Antibody substitutions against the intersectin-1 PH domain

A loop phenylalanine sits at the heart of this site on the PH domain of human intersectin-1, between a hydrophobic strand surface and a run of polar residues. The binder is an antibody Fv. All structures and changes in binding described here come from computer predictions, not experiments.

Target sequence: KFLHSGKLYKAKSNKELYGFLFNDFLLLTQITKPLGSSGTDKVFSPKSNLQYKMYKTPIFLNEVLVKLPTDPSGDEPIFHISHIDRVYTLRAESINERTAWVQKIKAASE

Starting design: VH: QVQLVQSGAEVKKPGSSVKVSCKASGYTFNDNEIHWVRQAPGQGLEWMGIIFTGLNVAYYNQRFKGRVTITADESTSTAYMELSSLRSEDTAVYYCARRKFSVNALLYWGQGTLVTVSS VL: DIVMTQTPLSLSVTPGQPASISCRSSQSLLFIRGNNLLHWYLQKPGQSPQLLIYKASNRLSGVPDRFSGSGSGTDFTLKISRVEAEDVGVYYCMQSILTPYTFGQGTKLEIK

Predicted starting complex, target first:
Amino acid sequence: KFLHSGKLYKAKSNKELYGFLFNDFLLLTQITKPLGSSGTDKVFSPKSNLQYKMYKTPIFLNEVLVKLPTDPSGDEPIFHISHIDRVYTLRAESINERTAWVQKIKAASE
Amino acid sequence: QVQLVQSGAEVKKPGSSVKVSCKASGYTFNDNEIHWVRQAPGQGLEWMGIIFTGLNVAYYNQRFKGRVTITADESTSTAYMELSSLRSEDTAVYYCARRKFSVNALLYWGQGTLVTVSS
Amino acid sequence: DIVMTQTPLSLSVTPGQPASISCRSSQSLLFIRGNNLLHWYLQKPGQSPQLLIYKASNRLSGVPDRFSGSGSGTDFTLKISRVEAEDVGVYYCMQSILTPYTFGQGTKLEIK
């Protein structure tokens, strides 16, 4: 079941990602521009003119831990997703969005 | 009850393409994913990729990137795997499968589709 | 990619006798909460693979209790306490901790 979506950024590189959260998985995606029939990144949304491709491997929610930074008093809406052997350090668009992402991911991963 | 039903066997010439279908039933198609796995004669199983059907977005085993396209059609609850520039070593049974979350493994499998590539 | 290595590749067993199949992974499959993301499948002749054991030691509902799985980290074992005729086929271990999912080479079980 779909739960939440929104923009996320890689904290270090500021790379723009689009997150789509379902109760079983989280998809971190990027928007691609249509390049005609070249076809190497053919990602289509059923409803949108926007096309998405997977940024990295899909993230199944019983395979993650979600963490806030050690010093949560900072202004930056940063959180971490540990997935197997990789840690994603992500920035939400606001503190409220970070709270929403963290709460929903934790609830779905139980 | 979860079912995955695949299209029938195909015989293809080298250099052509094949498109295998996998029709799903018994669950909410758009909120889930479908995996593709192949098995060449006398060989083991090889994971090809996954499609998240609600977004129609796929993630591929790099071994097949550039030749494989996996798509989904919500209106018919059907996933497709298309393999292009076929070679004789692409002769295999192609399976679609669905992961079960609590199990962390592929639990539900289609019946398989034999694709034979011969000159 | 995580390499999965099975031994033996072939087994010939007298009915009623035990069988044991080893699977080794190139990386730890141990995950949070003590779960090993290692699974065992049986592919009977002419059929799709069927899941027997998930997360190293959990028998799927409907699988006979003569099948058991054990191990942790990189070393895993599937045991059949008393082999029966319907157990013939090829057994595969599979890891689902990292994409691409990878399978062992398979162990063909035959009745003597």
């Amino acid at each position: 079941k779909f739960l939440h979506s929104g923009k996320l950024y890689k904290a270090k590189s500021n790379k723009e990602l689009y997150g789509f959260l379902f109760n079983d998985f989280l998809l971190l995606t990027q928007i691609t521009k249509p390049l005609g029939s070249s076809g190497t990144d053919k990602v289509f949304s059923p409803k949108s003119n926007l096309q998405y491709k997977m940024y990295k491997t899909p993230i199944f929610l019983n395979e993650v831990l979600v963490k806030l930074p050690t010093d949560p008093s900072g202004d930056e809406p940063i959180f971490h997703i540990s997935h197997i052997d990789r840690v994603y350090t992500l920035r939400a668009e606001s503190i409220n969005e970070r709270t929403a992402w963290v709460q929903k991911i934790k609830a779905a991963s139980e | 009850q979860v079912q995955l039903v695949q299209s029938g066997a195909e015989v293809k010439k080298p250099g052509s393409s094949v498109k295998v279908s996998c029709k799903a039933s018994g669950y909410t198609f758009n909120d889930n994913e479908i995996h593709w796995v192949r098995q060449a004669p006398g060989q083991g199983l090889e994971w090809m990729g996954i499609i998240f059907t609600g977004l129609n977005v796929a993630y591929y085993n790099q071994r097949f990137k550039g030749r494989v396209t996996i798509t989904a059609d919500e209106s018919t609850s059907t996933a497709y795997m298309e393999l292009s520039s076929l070679r004789s070593e692409d002769t295999a049974v192609y399976y679609c499968a669905r992961r079960k979350f609590s199990v962390n493994a592929l639990l539900y499998w289609g019946q398989g589709t034999l694709v034979t590539v011969s000159s | 990619d995580i390499v999965m290595t099975q031994t033996p590749l072939s087994l010939s067993v007298t009915p009623g006798q035990p069988a044991s199949i080893s699977c080794r992974s190139s990386q730890s499959l141990l995950f949070i909460r003590g779960n090993n993301l290692l699974h065992w499948y049986l592919q009977k002749p002419g059929q799709s693979p069927q899941l027997l054991i998930y997360k190293a030691s959990n028998r799927l509902s409907g699988v006979p209790d003569r099948f058991s799985g054990s191990g942790s980290g990189t070393d895993f074992t599937l045991k059949i306490s008393r082999v029966e005729a319907e157990d013939v086929g090829v057994y595969y271990c599979m890891q689902s901790i990292l994409t691409p999912y990878t399978f062992g080479q398979g162990t063909k079980l035959e009745i003597k």

Numbering is sequential along each chain and follows no antibody scheme. Binder residues are marked heavy or light, and all others belong to the target. At the start, the central phenylalanine, F60, lies against heavy F52 and heavy R99. Each mutant is made from the best design so far and compared with it.

What does heavy N32→L do in CDR-H1?

Prediction: The mutant is expected to be a far weaker binder. The asparagine only grazes D24 and F25, yet with leucine the antibody cannot be placed reliably. Such slight contacts do not explain the loss.

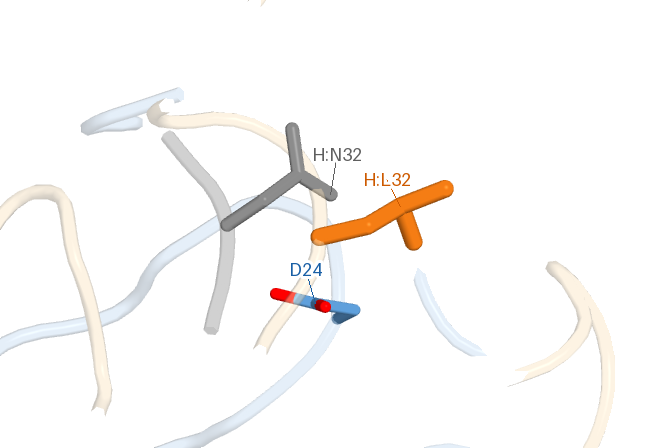
Heavy N32→L near D24, with the old binder laid onto the new pose, the old side chain gray, the new one orange and target residues blue. These views use one predicted model apiece and draw its polar contacts as dashes; the text goes by what most predictions agree on, which may be fewer bonds.

How do heavy I50→Y and heavy F52→V in CDR-H2 fare with light F31→R in CDR-L1?

Prediction: The combination is predicted to be severely damaging. Heavy F52 originally covers F25, L27, P58 and F60, heavy I50 skirts that patch, and light F31 meets E63 and I84. The mutant has no dependable pose. Losing aromatic cover may matter, but no substitution is isolated.

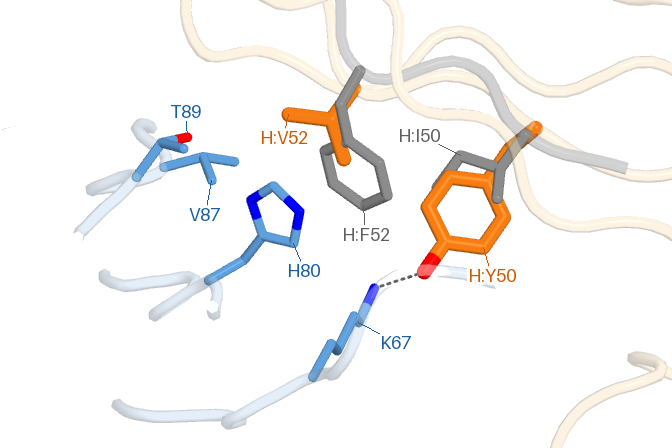
Heavy F52→V and heavy I50→Y with K67, H80, V87 and T89, the old binder overlaid on the new pose.

What follows from heavy V57→L in CDR-H2?

Prediction: A stronger binder is expected. Leucine keeps valine's contacts with K53 and M54 and adds Y52, probably through its longer hydrophobic reach. Heavy L55 shifts from L27 to F22, and light L37 meets E63. This becomes the best design so far.

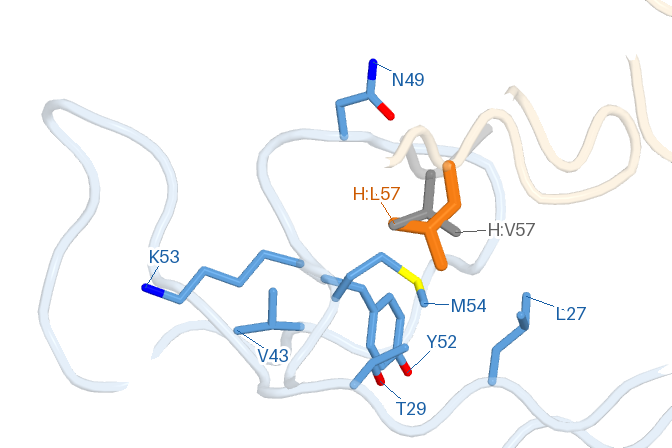
Heavy V57→L among target residues including Y52, K53 and M54.

What happens with heavy S102→G in CDR-H3?

Prediction: It is predicted to be highly damaging. Serine merely brushes N62, but the glycine mutant finds no reliable placement. Added flexibility may unsettle the loop.

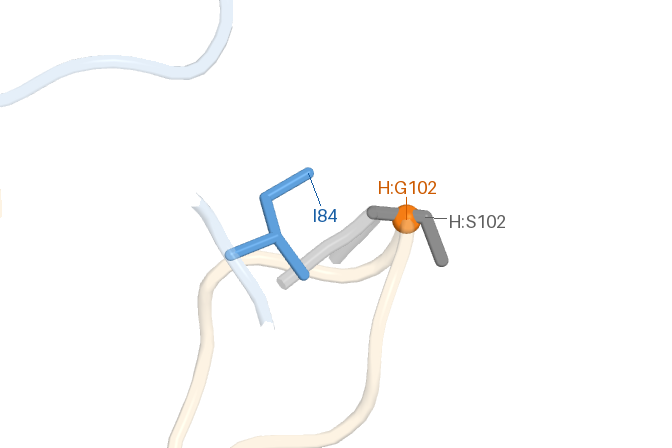
Heavy S102→G with I84, the old binder overlaid on the new pose.

How does heavy F101→M in CDR-H3 combine with light F31→H and light L37→K in CDR-L1?

Prediction: A much weaker binder is expected. Methionine keeps D24 but loses the ring's contacts with L61 and N62, along with a backbone hydrogen bond to N62. Lysine gives up leucine's contact with E63. Histidine's new hydrogen bonds to the backbone of N62 and E63 apparently cannot compensate.

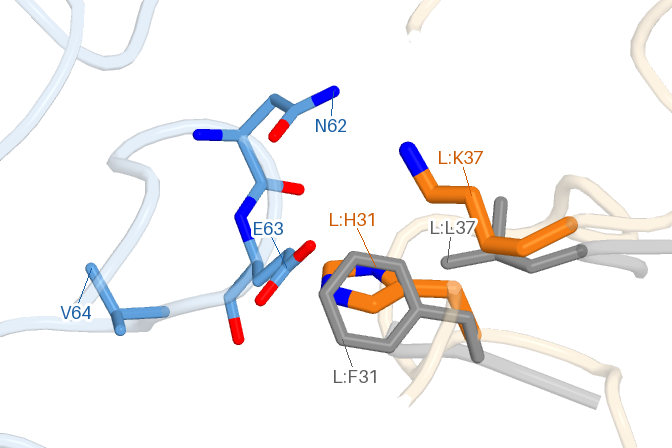
Light F31→H and light L37→K beside N62, E63 and V64.

What does light I97→L do in CDR-L3?

Prediction: The substitution is predicted to be damaging. Both isomers rest against I84, but light L37 loses E63, so the cost may be indirect.

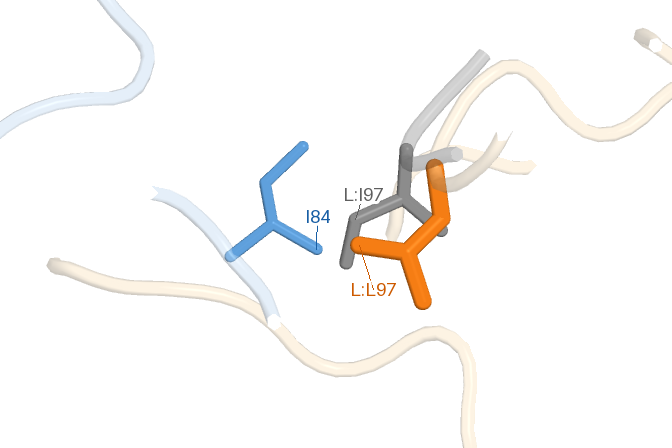
Light I97→L beside I84.

How does heavy S102→N fare in CDR-H3?

Prediction: This is expected to be a far weaker binder. Either side chain scarcely reaches N62, but heavy F101 loses L61, heavy D31 loses K1, and heavy E33 approaches the similarly charged D24. Taken with the glycine mutant, this suggests that serine supports the loop's shape.

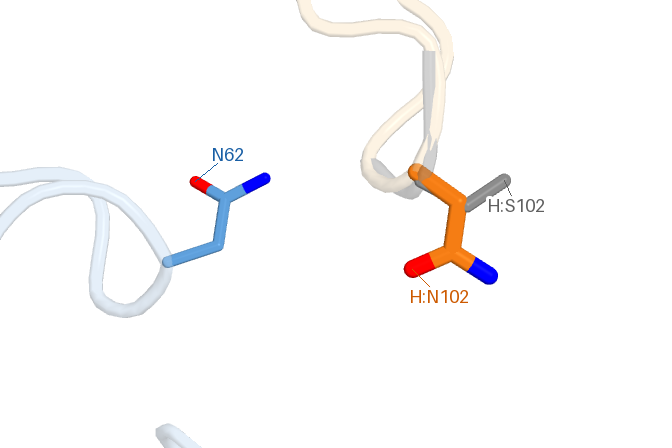
Heavy S102→N beside N62.

What is the effect of heavy F101→K in CDR-H3?

Prediction: It is predicted to be damaging. Lysine forms a salt bridge with D24 and a hydrogen bond to the N23 backbone, but abandons L61 and N62. The new charge pair seems a poor exchange for the ring's fit and the backbone bond to N62.

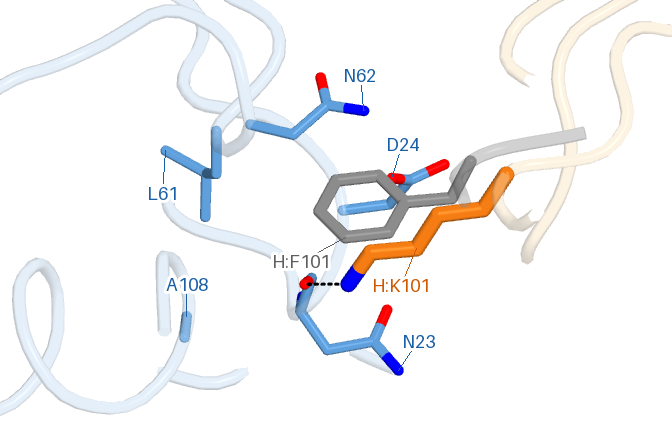
Heavy F101→K with N23, D24, L61, N62 and A108.

What happens when heavy F52→M and heavy N56→Q in CDR-H2 join light R33→T in CDR-L1?

Prediction: The mutant is expected to be a much weaker binder, and its pose is uncertain. Beforehand, heavy N56 has no consistent contact and light R33 only marginal ones. That makes removal of the heavy F52 ring from the F60 patch a plausible cause, though an unproven one.

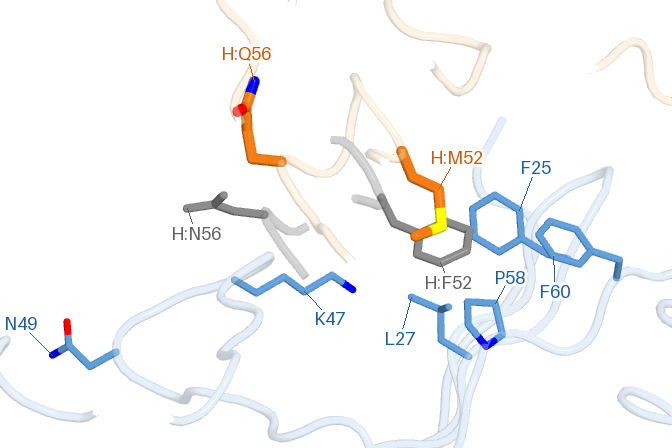
Heavy F52→M and heavy N56→Q with target residues including F25, L27, P58 and F60.

How do heavy G54→L in CDR-H2, heavy N104→D in CDR-H3 and light R33→K in CDR-L1 fare?

Prediction: Together they are predicted to be severely damaging. Heavy N104 hydrogen bonds to N62 and E63, whereas aspartate keeps only the N62 bond and brings a negative charge near E63. Leucine just reaches F22, and lysine bonds to the S109 backbone. Repulsion may contribute, but the effects cannot be separated.

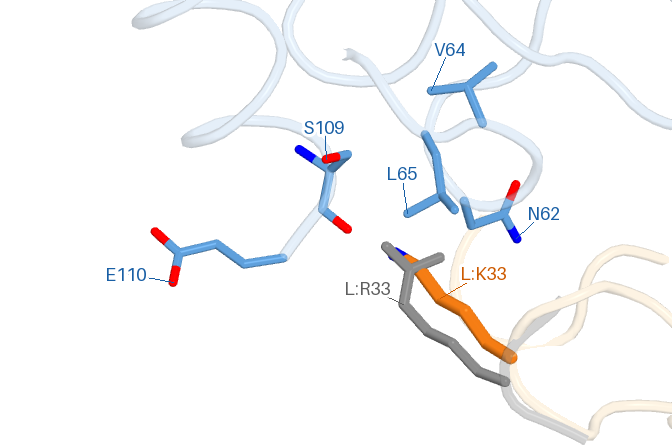
Light R33→K with N62, V64, L65, S109 and E110.

What comes of heavy L55→W in CDR-H2 with light F31→K and light I32→E in CDR-L1?

Prediction: A far weaker binder is expected, with no trustworthy pose. Heavy L55 otherwise lies against F20 and F22, while the light pair lines the stretch from N62 to L65. Extra bulk at the first patch or new charges at the second could be responsible.

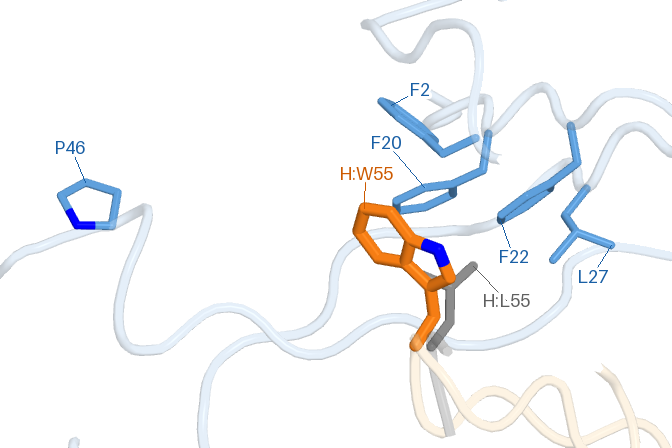
Heavy L55→W with F2, F20, F22, L27 and P46.

What does heavy Y59→W do in CDR-H2?

Prediction: It is predicted to be damaging, with some doubt. Tryptophan spans M54, K56, T57 and P58 just as tyrosine does. Heavy L57 loses K53 while light R33 gains a bond to the N62 backbone, so the contacts give no clear explanation.

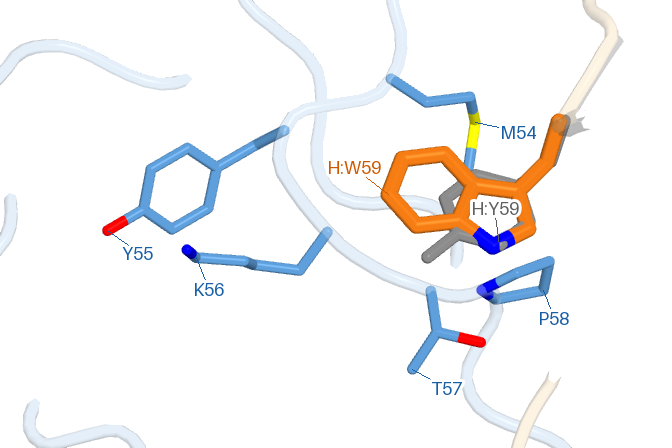
Heavy Y59→W along M54, Y55, K56, T57 and P58.

How do heavy N30→T in CDR-H1, light F31→G in CDR-L1 and light I97→L in CDR-L3 combine?

Prediction: The set is predicted to be advantageous. Threonine grazes F22 as asparagine does, leucine retains I84, and glycine surrenders most of the ring's contact with N62 and E63. Elsewhere, heavy N32 gains a hydrogen bond to D24 and light I32 reaches S82, though heavy Y59 loses K56. The loops may settle differently, but no single substitution earns the credit, and light I97→L alone is predicted to be damaging. All three carry forward in the best design so far.

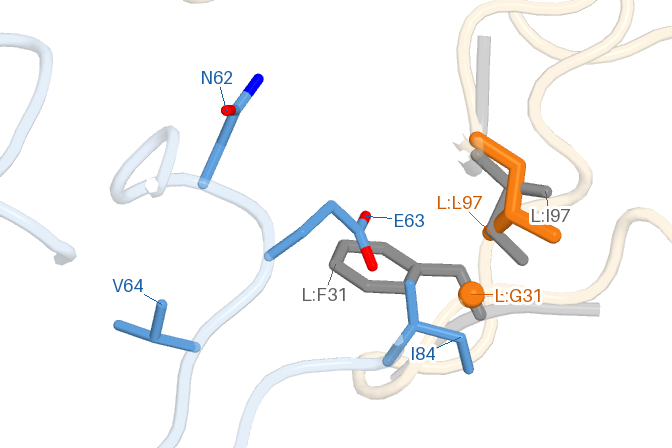
Light F31→G and light I97→L with N62, E63, V64 and I84.

What follows from heavy F101→E in CDR-H3, light N35→E in CDR-L1 and light T99→H in CDR-L3?

Prediction: The mutant is expected to be a weaker binder. The heavy glutamate loses L61 and sits near D24, while the light glutamate sits near E63. Repulsion from these acids may outweigh histidine's added contacts with P58 and F60.

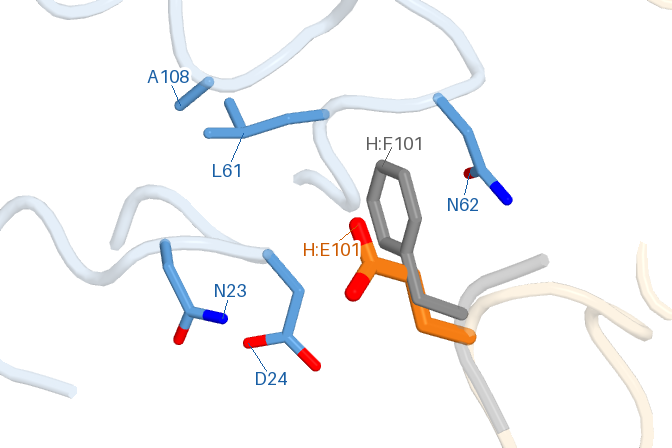
Heavy F101→E with N23, D24, L61, N62 and A108.

How does heavy Y59→E fare in CDR-H2?

Prediction: A weaker binder is expected. Tyrosine lies across M54, T57 and P58, but glutamate retains only P58, probably because it lacks a broad, flat face.

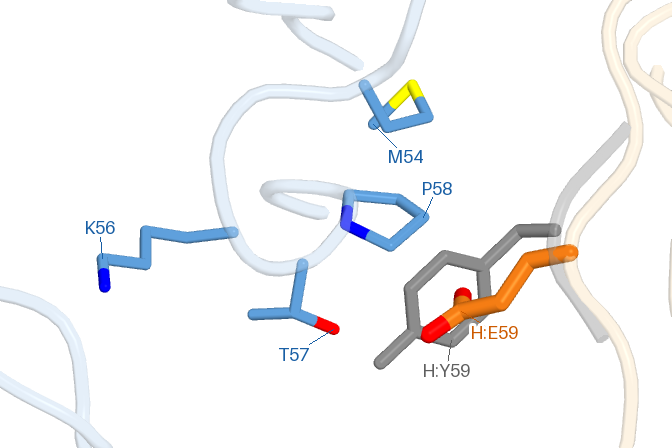
Heavy Y59→E beside M54, K56, T57 and P58.

What happens with heavy E33→F in CDR-H1, light R33→E in CDR-L1 and light L98→Y in CDR-L3?

Prediction: The combination is predicted to be highly damaging. Phenylalanine extends beyond F60 to F25, L27 and P58, possibly crowding heavy F52, which loses P58. Glutamate forfeits arginine's hydrogen bonds to V64 and S109 and its salt bridge with E110. Tyrosine's added hydrogen bond to D85 apparently falls short of offsetting these changes.

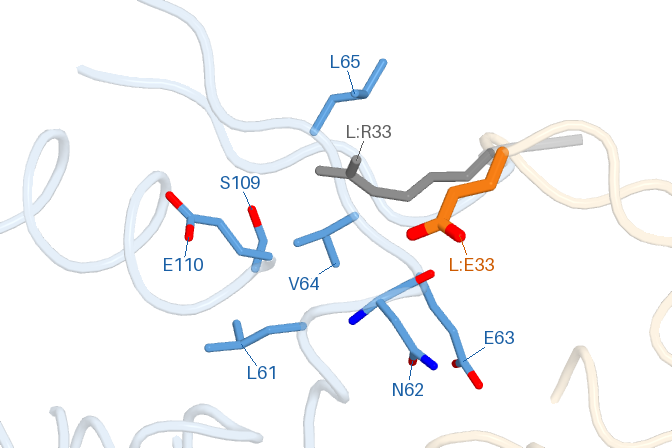
Light R33→E with target residues including N62, V64, S109 and E110.

What is the effect of light T99→S in CDR-L3?

Prediction: It is predicted to be tolerated, with essentially no change. Serine loses the hydrogen bond to T57, perhaps balanced by gains elsewhere, such as heavy F52 reaching M54. The best design so far keeps threonine.

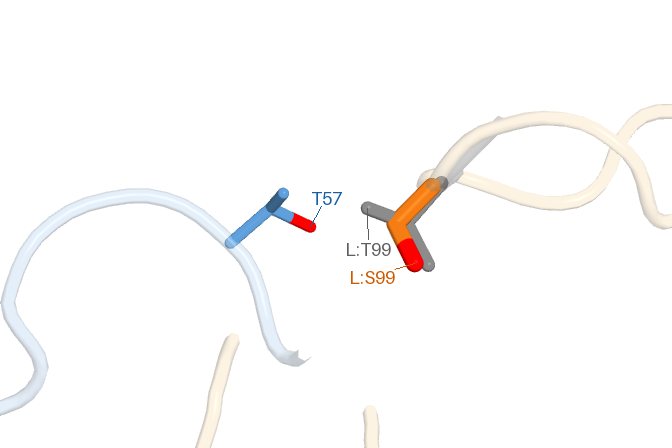
Light T99→S beside T57.

What does light R33→K do in CDR-L1?

Prediction: The mutant is expected to be a stronger binder. Arginine's links to V64, S109 and E110 give way to contacts with E63 and L65, a main-chain hydrogen bond to E63 and a bond to the S109 backbone. The slimmer lysine may fit more closely here. Its earlier appearance in a mutant predicted to be far weaker suggests that the accompanying residues matter. This becomes the best design so far.

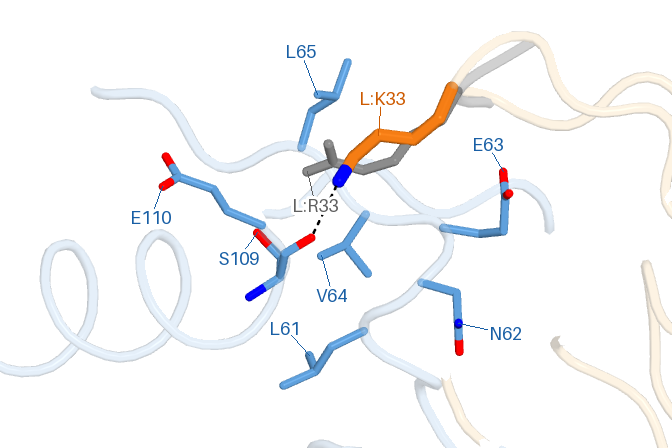
Light R33→K with target residues including E63, L65, S109 and E110.

How do heavy N32→H in CDR-H1, light L37→I in CDR-L1 and light T99→L in CDR-L3 fare?

Prediction: They are predicted to be tolerated, leaving binding about the same. Histidine preserves the hydrogen bond to D24, isoleucine stays against E63, and leucine trades the T57 bond for hydrophobic contact with P58 and F60. None is carried forward.

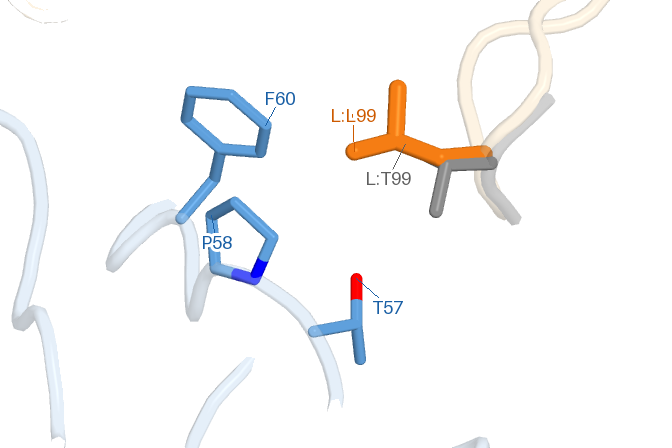
Light T99→L beside T57, P58 and F60.

The best design overall carries heavy N30→T, heavy V57→L, light F31→G, light R33→K and light I97→L. It is expected to be a far stronger binder than the start, and its interface is modelled with confidence.

Final design: VH: QVQLVQSGAEVKKPGSSVKVSCKASGYTFTDNEIHWVRQAPGQGLEWMGIIFTGLNLAYYNQRFKGRVTITADESTSTAYMELSSLRSEDTAVYYCARRKFSVNALLYWGQGTLVTVSS VL: DIVMTQTPLSLSVTPGQPASISCRSSQSLLGIKGNNLLHWYLQKPGQSPQLLIYKASNRLSGVPDRFSGSGSGTDFTLKISRVEAEDVGVYYCMQSLLTPYTFGQGTKLEIK

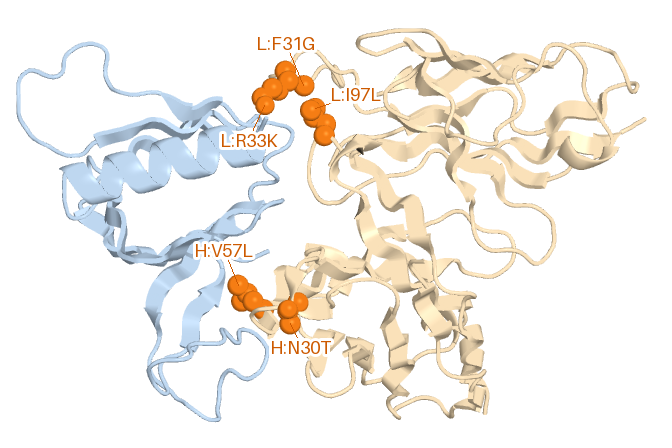
The final complex, with the target pale blue, the binder pale orange and side chains that differ from the start as orange spheres.

The predictions favor hydrophobic cover from CDR-H2: phenylalanine at heavy 52 over F25, L27, P58 and F60, leucine at heavy 55 against F20 and F22, leucine at heavy 57 on M54, and tyrosine at heavy 59 across M54, T57 and P58. Around D24, L61 and N62, they favor phenylalanine at heavy 101, serine at heavy 102, and uncharged hydrogen-bonding side chains at heavy 32 and heavy 104.

On the light chain, they favor lysine at 33 near E63 and S109, aliphatic residues at 32, 97 and 98 against L65 and I84, and glycine at 31 in the company tested. Light 99 accepts some variety. They argue against acidic substitutions near D24, E63 or E110, and against trading the central aromatic rings for smaller or charged side chains, even when a new salt bridge forms.